# Tuning a minibinder against a Streptomyces PLAT domain protein

The starting design is an 82-residue helical minibinder that rests against strands and loops of its target, a PLAT domain-containing protein from Streptomyces. Nothing here is measured: structures and outcomes alike are computed predictions.

Target sequence: MRIGRVVAGTMALAATIMATSESAAAGVTPRIGSDHTYSGRQNTPSVPLHKGIGVAQRQYRIAVYTGNKEDAGTDANVYITINGTRGFVKHKLDNSENNFERGKTDRFTLGLRDVGRIKSITIRHDNSGKKPGWYLNRVTINANAKFYCNRWLAKDEDDHRTWVKLQRA

Starting binder: MSEEDEEIALALYASFEGAEDSAEFKAFLNYLMNEEGLSLRRIRRVMTEMAYNNPKDDDFDESDEENILDFLRDEEAEREAA

Predicted structure:
């Protein structure tokens, strides 16, 4: 009963601020009673307005280096969280190319909330597709922020995780 | 861990999963503190207990857990410094 009010209150707050389709009404939908990763918040007609109101934006030029090892690439969906001195942003890493192939460097240019000085990142994949395991060499952001990995993000290799948190070198 | 605390933790995971950035997640934290009367210390304790008592099988939930705990630690430190 009480926790149901908390969940309902959260949904109401998020829906009010981001008022759009059904997705906006469930924009910060708690996982309680839900089976899905929620992505519908971005359907608000004011998503650009919400992101721009009172919040500095910054360009992030992200380069992701997949190692040159057998089966290093992945067909899974890949996500990044960028943690900085003023908060974090989260984004799916996808572009028009066939991303995360063996020995490939994938580049993404994203306009997102300014997190201040970048401290760390989290790189993760959803282990989907035929060859989900991925050997991540490193990530760079805006050339000067470097994050070294040099291990598998895979259920059956190294630390058996499909995610890693990397501190800025 | 009480049923109420477990529901608080699950709501934090859901809020973090849905948030595009820390401002959205922080809005949920402020709701919990201002409207539900939870202290940031209790919220952090709840997440710590969830992490300790409920090892995750889902790597996304595990990565989210670490990021939530790191954010809460930094937020508490920032508020104490202010």
């Amino acid at each position: 009963m009480r926790i149901g009010r908390v969940v309902a209150g959260t949904m109401a707050l998020a829906a009010t601020i981001m008022a759009t389709s059904e997705s906006a009404a469930a924009g910060v939908t708690p996982r309680i009673g839900s089976d899905h990763t929620y992505s519908g918040r971005q359907n608000t007609p004011s998503v650009p307005l919400h992101k721009g109101i009172g919040v500095a934006q910054r360009q992030y030029r992200i380069a992701v280096y997949t190692g040159n090892k057998e089966d290093a690439g992945t067909d899974a969906n890949v996500y990044i969280t960028i943690n900085g001195t003023r908060g974090f942003v989260k984004h799916k890493l996808d572009n028009s190319e066939n991303n995360f192939e063996r020995g490939k460097t994938d580049r993404f240019t994203l306009g997102l909330r300014d997190v201040g000085r970048i401290k760390s990142i989290t790189i993760r994949h959803d282990n989907s597709g035929k060859k989900p395991g991925w050997y991540l060499n490193r990530v760079t952001i805006n050339a000067n922020a470097k994050f070294y990995c040099n291990r598998w993000l895979a259920k059956d290799e190294d630390d058996h995780r499909t995610w890693v948190k990397l501190q800025r070198a | 861990m009480s049923e109420e605390d477990e529901e608080i933790a699950l709501a934090l995971y859901a809020s973090f999963e849905g948030a595009e950035d820390s401002a959205e997640f922080k809005a949920f934290l402020n709701y919990l503190m201002n409207e539900e009367g939870l202290s940031l210390r209790r919220i952090r304790r709840v997440m710590t207990e969830m992490a300790y008592n409920n090892p995750k099988d889902d790597d996304f939930d595990e990565s989210d857990e670490e990021n939530i705990l790191d954010f809460l630690r930094d937020e508490e430190a920032e508020r104490e410094a202010a």

The binder holds two patches. The stretch joining helices 1 and 2 lies along target Gly87 to Lys90, while the acidic helix 4 covers target Trp163 and the basic residues around it, including Arg124 and Lys165. Mutations are always in the binder.

## The Phe88 strand and helix 4

Q: In trial 1, Phe16 lies against target Phe88 and Lys90, Gly18 grazes target Gln42, and Ile68 has no steady partner. Are Phe16Tyr, Gly18Gln and Ile68Met harmful or helpful to the complex?

A: Helpful, by prediction, and all three carry forward. Tyr16 keeps the same contacts, Gln18 brushes target Met11, and Met68 stays off the target. The binder shifts, but the contacts do not explain the gain.

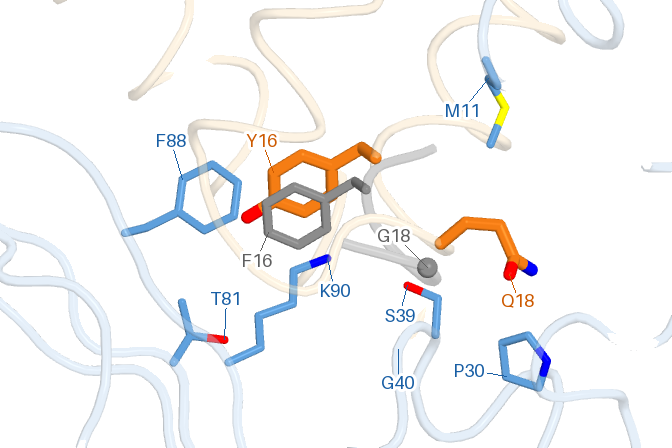
Phe16Tyr and Gly18Gln, old side chains gray and new orange, with target Met11, Phe88 and Lys90 in blue. Each close-up shows one of several predicted models, with close polar atoms joined by dashes; a bond that most other predictions lack is treated as absent in the text.

Q: In trial 2, Glu17 in helix 1 now only grazes target Lys90, and Phe71 in helix 4 rests on target Phe88. Do Glu17Leu and Phe71Ile help or hurt?

A: They are predicted to hurt badly. No reliable binding arrangement emerges. Losing the contact between aromatic rings may matter, though neither mutation is isolated.

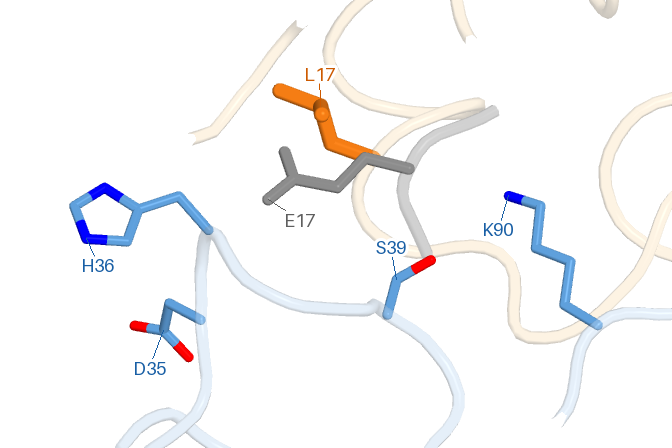
Glu17Leu, overlaid on the earlier pose, near target His36 and Lys90.

Q: In trial 3, Phe60 in helix 4 nestles among target Tyr79, Arg124, His125 and Asp126, while Phe71 meets target Phe88. How do Phe60Met and Phe71Met affect binding strength?

A: Predicted strength decreases. Met71 still reaches Phe88, but Met60 loses His125. Flexible chains probably cover these surfaces less well than flat rings.

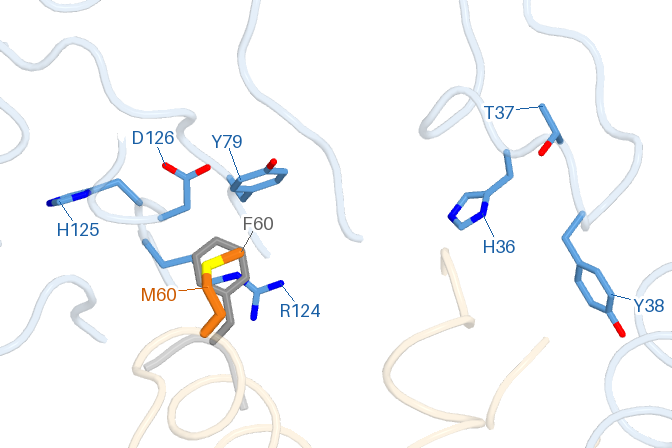
Phe60Met among target Tyr79, Arg124, His125 and Asp126.

Q: In trial 4, Glu7 in helix 1 leans on target Ile3, and Asn67 in helix 4 hydrogen-bonds to target Thr122 and Lys165. Do Glu7Asp and Asn67Asp compromise binding relative to the running best?

A: Yes, modelled binding suffers. Asp7 scarcely reaches Ile3. Asp67 keeps Thr122 and forms salt bridges with target Arg124 and Lys165, but binder Phe25 and Phe60 lose contacts as the pose shifts, perhaps outweighing the new charge pairs.

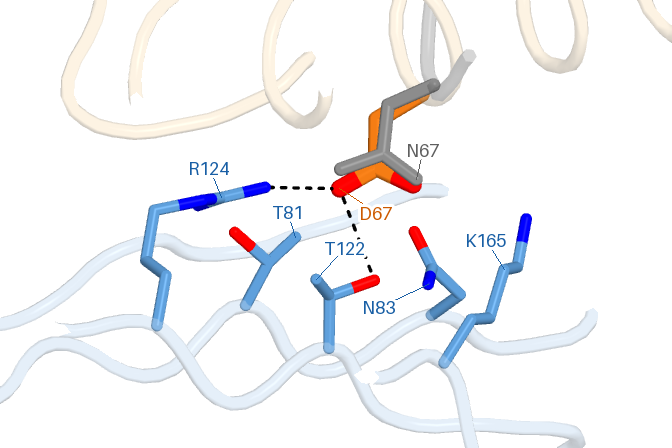
Asn67Asp with target Thr122, Arg124 and Lys165.

## Helices 1 and 2

Q: In trial 5, Glu7 again starts against target Ile3. Is Glu7Ala likely to improve, impair or maintain binding?

A: It is expected to improve binding, and joins the running best. Ala7 makes no lasting target contact, so the benefit may come from removing a charge beside a hydrophobic residue, or from alanine's preference for helices.

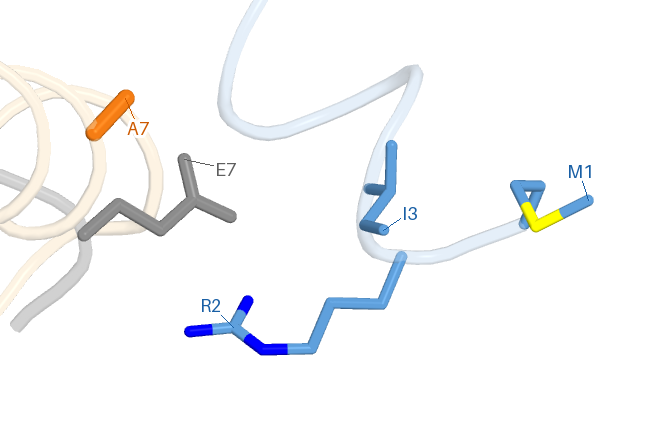
Glu7Ala beside target Met1, Arg2 and Ile3.

Q: In trial 6, Glu17 grazes target Lys90, the backbone of loop residue Ala19 hydrogen-bonds to that lysine, and Glu24 forms a salt bridge with target Lys51. Are Glu17Thr, Ala19Val and Glu24Arg harmful or helpful?

A: Harmful, as computed. Thr17 still grazes Lys90, Val19 trades its hydrogen bond for contact with target Phe88, and Arg24 moves to target Ser21. Helix 4 also loses hydrogen bonds to target Arg124. These polar losses plausibly outweigh contacts gained elsewhere.

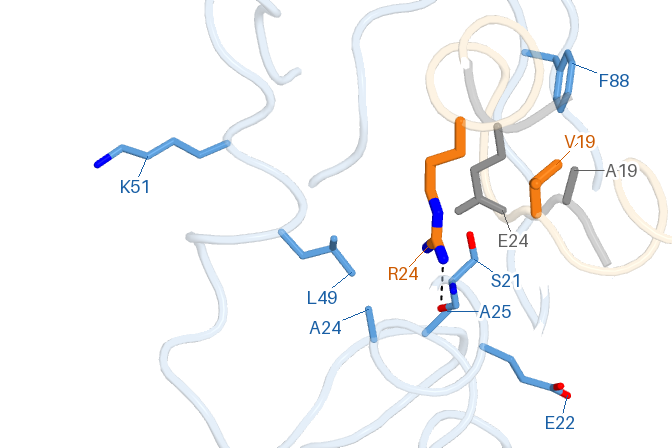
Glu24Arg and Ala19Val with target Ser21, Lys51 and Phe88.

## The Trp163 patch and outlying positions

Q: In trial 7, Leu32 in helix 2 has no steady partner, while Glu62 pairs with target Arg161 and both touches and hydrogen-bonds to target Trp163. Do Leu32Phe and Glu62Phe help or hurt?

A: They hurt predicted binding greatly. The binder adopts a different pose, with Phe32 off the target and Phe62 merely resting on Trp163. A ring cannot replace glutamate's polar bonds, though extra bulk at position 32 could also contribute.

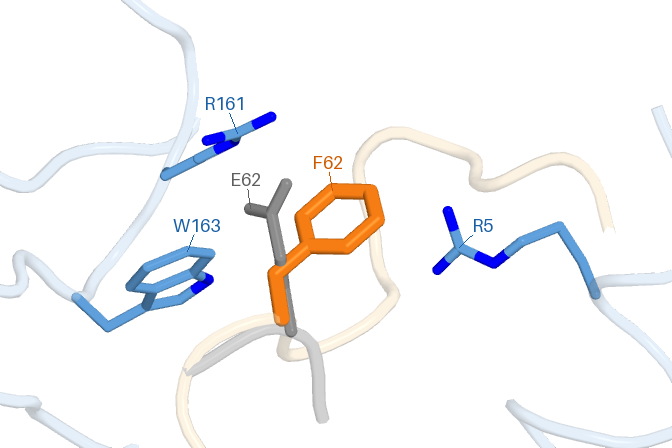
Glu62Phe, with the old binder overlaid on the new pose, near target Arg161 and Trp163.

Q: In trial 8, loop residue Asp21 touches target Val89 and pairs with target Arg113. Asp59 bonds to target Lys155 and Thr162 and, like Glu66, touches target Trp163. How do Asp21Asn, Asp59Gly and Glu66His affect binding strength?

A: Computed strength decreases. Asn21 and His66 keep their packing, but the Arg113 salt bridge goes, Gly59 lets go entirely, and neighboring Phe60 loosens. Removing the well-connected Asp59 is a plausible cause.

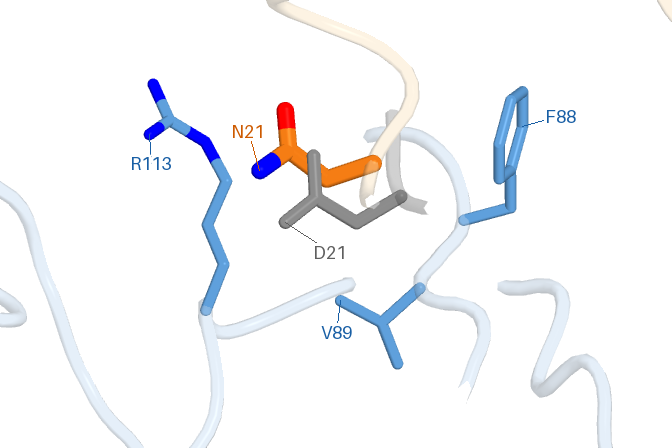
Asp21Asn with target Phe88, Val89 and Arg113.

Q: In trial 9, Glu17 grazes target Lys90, and Phe28 in helix 2 skims target Ala14. Do Glu17Gln and Phe28Leu compromise binding?

A: No, the prediction roughly matches the running best, which stays. Gln17 brushes target Tyr38 and Lys90, and Leu28 brushes target Ile17. Such light contacts probably contribute little.

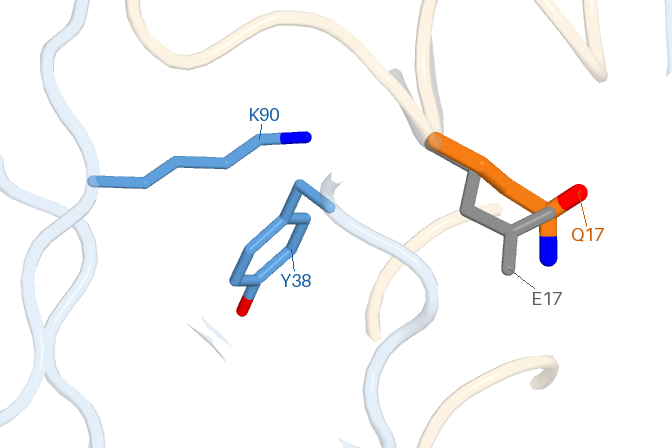
Glu17Gln near target Tyr38 and Lys90.

Q: In trial 10, Asp61 has no steady partner and Glu66 rests on target Trp163. Are Asp61Glu and Glu66His, both in helix 4, likely to improve, impair or maintain binding?

A: Predicted binding improves, and both carry forward. Glu61 stays free, His66 lies against target Trp163 and Lys165, and binder Glu62 adds packing against target Arg161, although binder Phe25 leaves target Phe88. Histidine's ring may suit this surface, but neither mutation is tested alone.

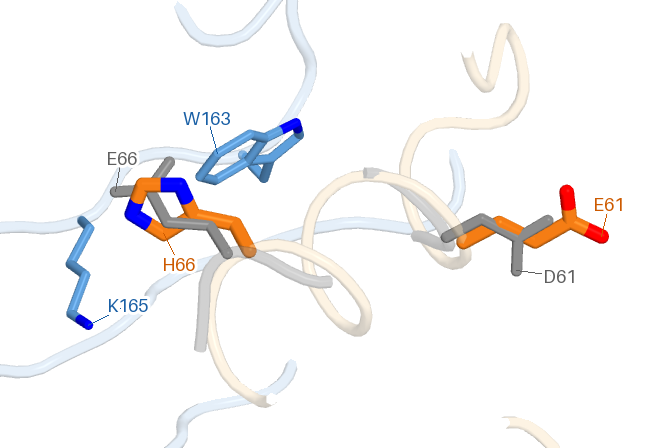
Glu66His and Asp61Glu with target Trp163 and Lys165.

Q: In trial 11, Glu36 in helix 2 skims target Leu13, and Phe71 rests on target Phe88. Are Glu36Gln and Phe71Tyr harmful or helpful?

A: Neither; they are roughly neutral in the prediction and are not kept. Gln36 has no lasting target contact, and Tyr71 still meets Phe88, suggesting that either aromatic ring serves.

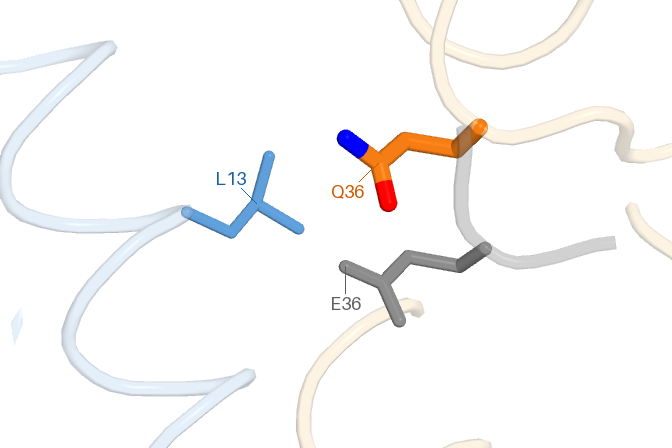
Glu36Gln near target Leu13.

## Around Arg124 and Arg113

Q: In trial 12, Asp64 in helix 4 forms a salt bridge with target Arg124. Does Asp64Leu help or hurt?

A: It hurts severely in the prediction, which can no longer place the binder reliably. Leucine cannot pair with arginine's charge, so this bridge appears to be an anchor.

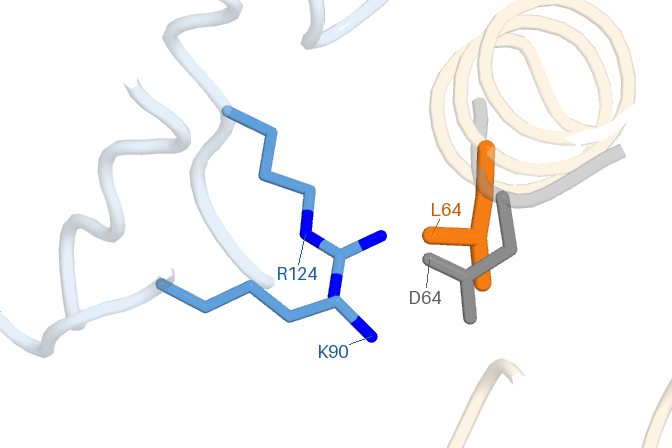
Asp64Leu, overlaid on the earlier pose, near target Lys90 and Arg124.

Q: In trial 13, Glu6 in helix 1 has no steady partner, while Ser63 hydrogen-bonds to target Arg124 and touches target Trp163. How do Glu6Leu and Ser63Gly affect binding strength?

A: Predicted strength falls sharply. Leu6 stays off the target, Gly63 only grazes Trp163, and binder Asp59 and Glu62 lose contacts too. Glycine removes the hydroxyl and may loosen helix 4, though a role for Leu6 cannot be excluded.

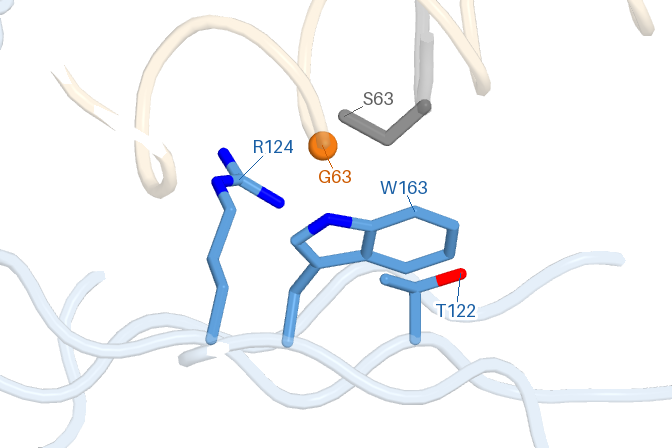
Ser63Gly with target Thr122, Arg124 and Trp163.

Q: In trial 14, Asp21 touches target Val89 and forms a salt bridge with target Arg113. Does Asp21Asn alone compromise binding?

A: No, modelled binding is about the same, and the running best stands. Asn21 touches both residues without the bridge, so the charge seems dispensable. This points further toward Asp59Gly as the problem in trial 8.

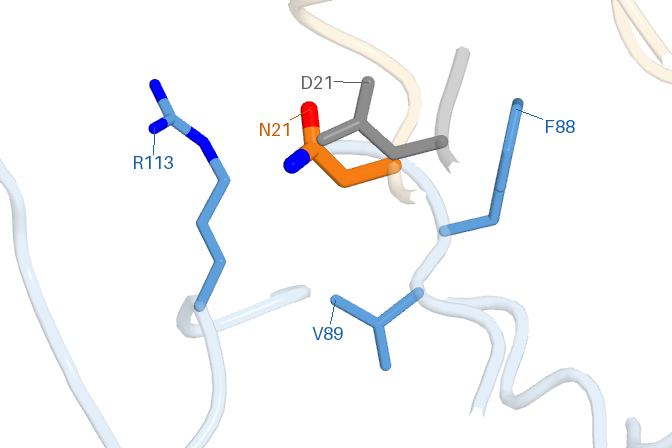
Asp21Asn beside target Val89 and Arg113.

Q: In trial 15, Ser63 again bonds to target Arg124 and touches target Trp163. Is Ser63Ala likely to improve, impair or maintain binding?

A: It is expected to impair binding. Ala63 keeps Trp163 but loses the hydrogen bond. Since alanine suits helices, the missing hydroxyl is the likely cost.

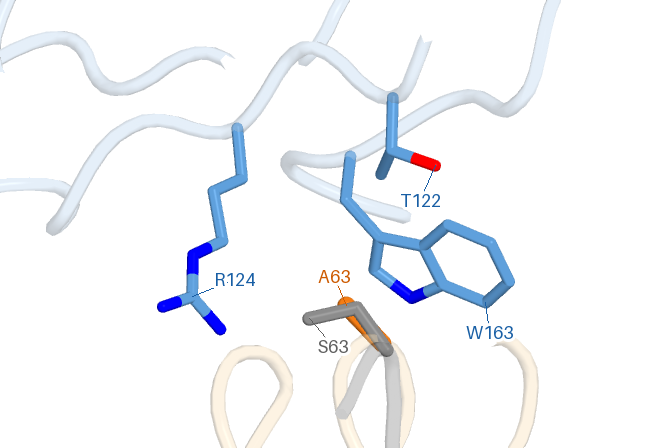
Ser63Ala with target Thr122, Arg124 and Trp163.

Q: In trial 16, loop residue Leu38 has no steady partner, Asp64 pairs with target Arg124, and Phe71 meets target Phe88. Are Leu38Ile, Asp64Leu and Phe71Tyr harmful or helpful?

A: Very harmful, as computed, leaving no dependable pose. Asp64Leu does the same alone, so the lost salt bridge is probably explanation enough.

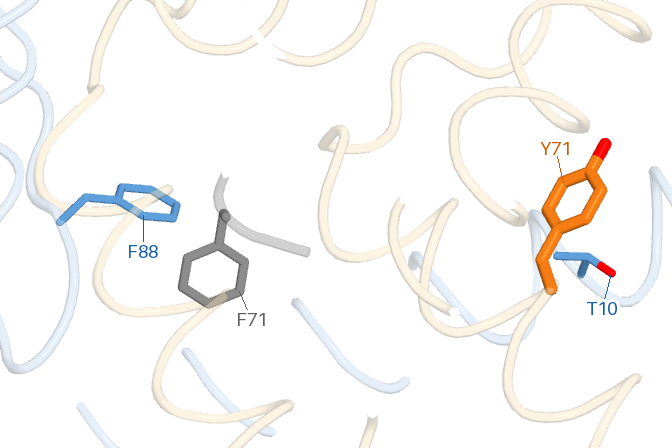
Phe71Tyr, overlaid on the earlier pose, near target Thr10 and Phe88.

## The whole interface

The best design comes from trial 10 and carries Glu7Ala, Phe16Tyr, Gly18Gln, Asp61Glu, Glu66His and Ile68Met. It is predicted to be far better than the start, with a confidently modelled interface.

Final binder: MSEEDEAIALALYASYEQAEDSAEFKAFLNYLMNEEGLSLRRIRRVMTEMAYNNPKDDDFEESDEHNMLDFLRDEEAEREAA

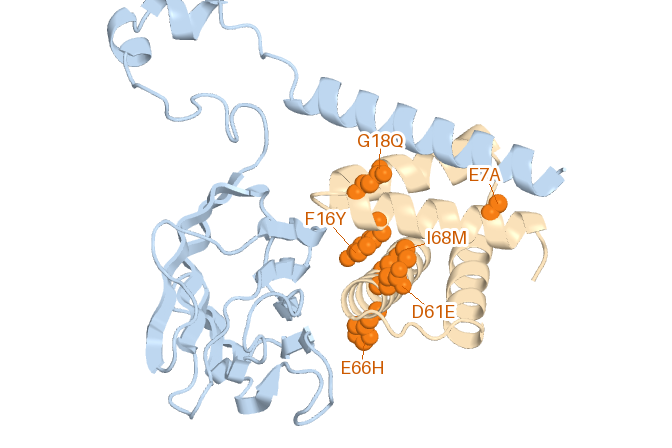
The final complex, target pale blue and binder pale orange, with side chains that differ from the start as orange spheres.

The predictions favor a helix 4 that meets the target's basic patch with acidic and polar groups. The clearest cases are Asp64 and the Ser63 hydroxyl, both facing target Arg124. Combined mutations also support keeping Asp59, Glu62 and a neutral Asn67, with histidine at 66 against target Trp163 and aromatic rings at 60 and 71.

Elsewhere, the favored design has a small alanine at 7 and keeps backbone hydrogen bonds from Tyr16, Ala19, Glu20 and Ser22 to the target's Phe88 to Lys90 strand, while position 21 accepts aspartate or asparagine. The predictions argue against replacing helix 4's salt bridges with hydrophobic side chains, putting glycine at its contact positions, or trading its aromatic rings for aliphatic chains.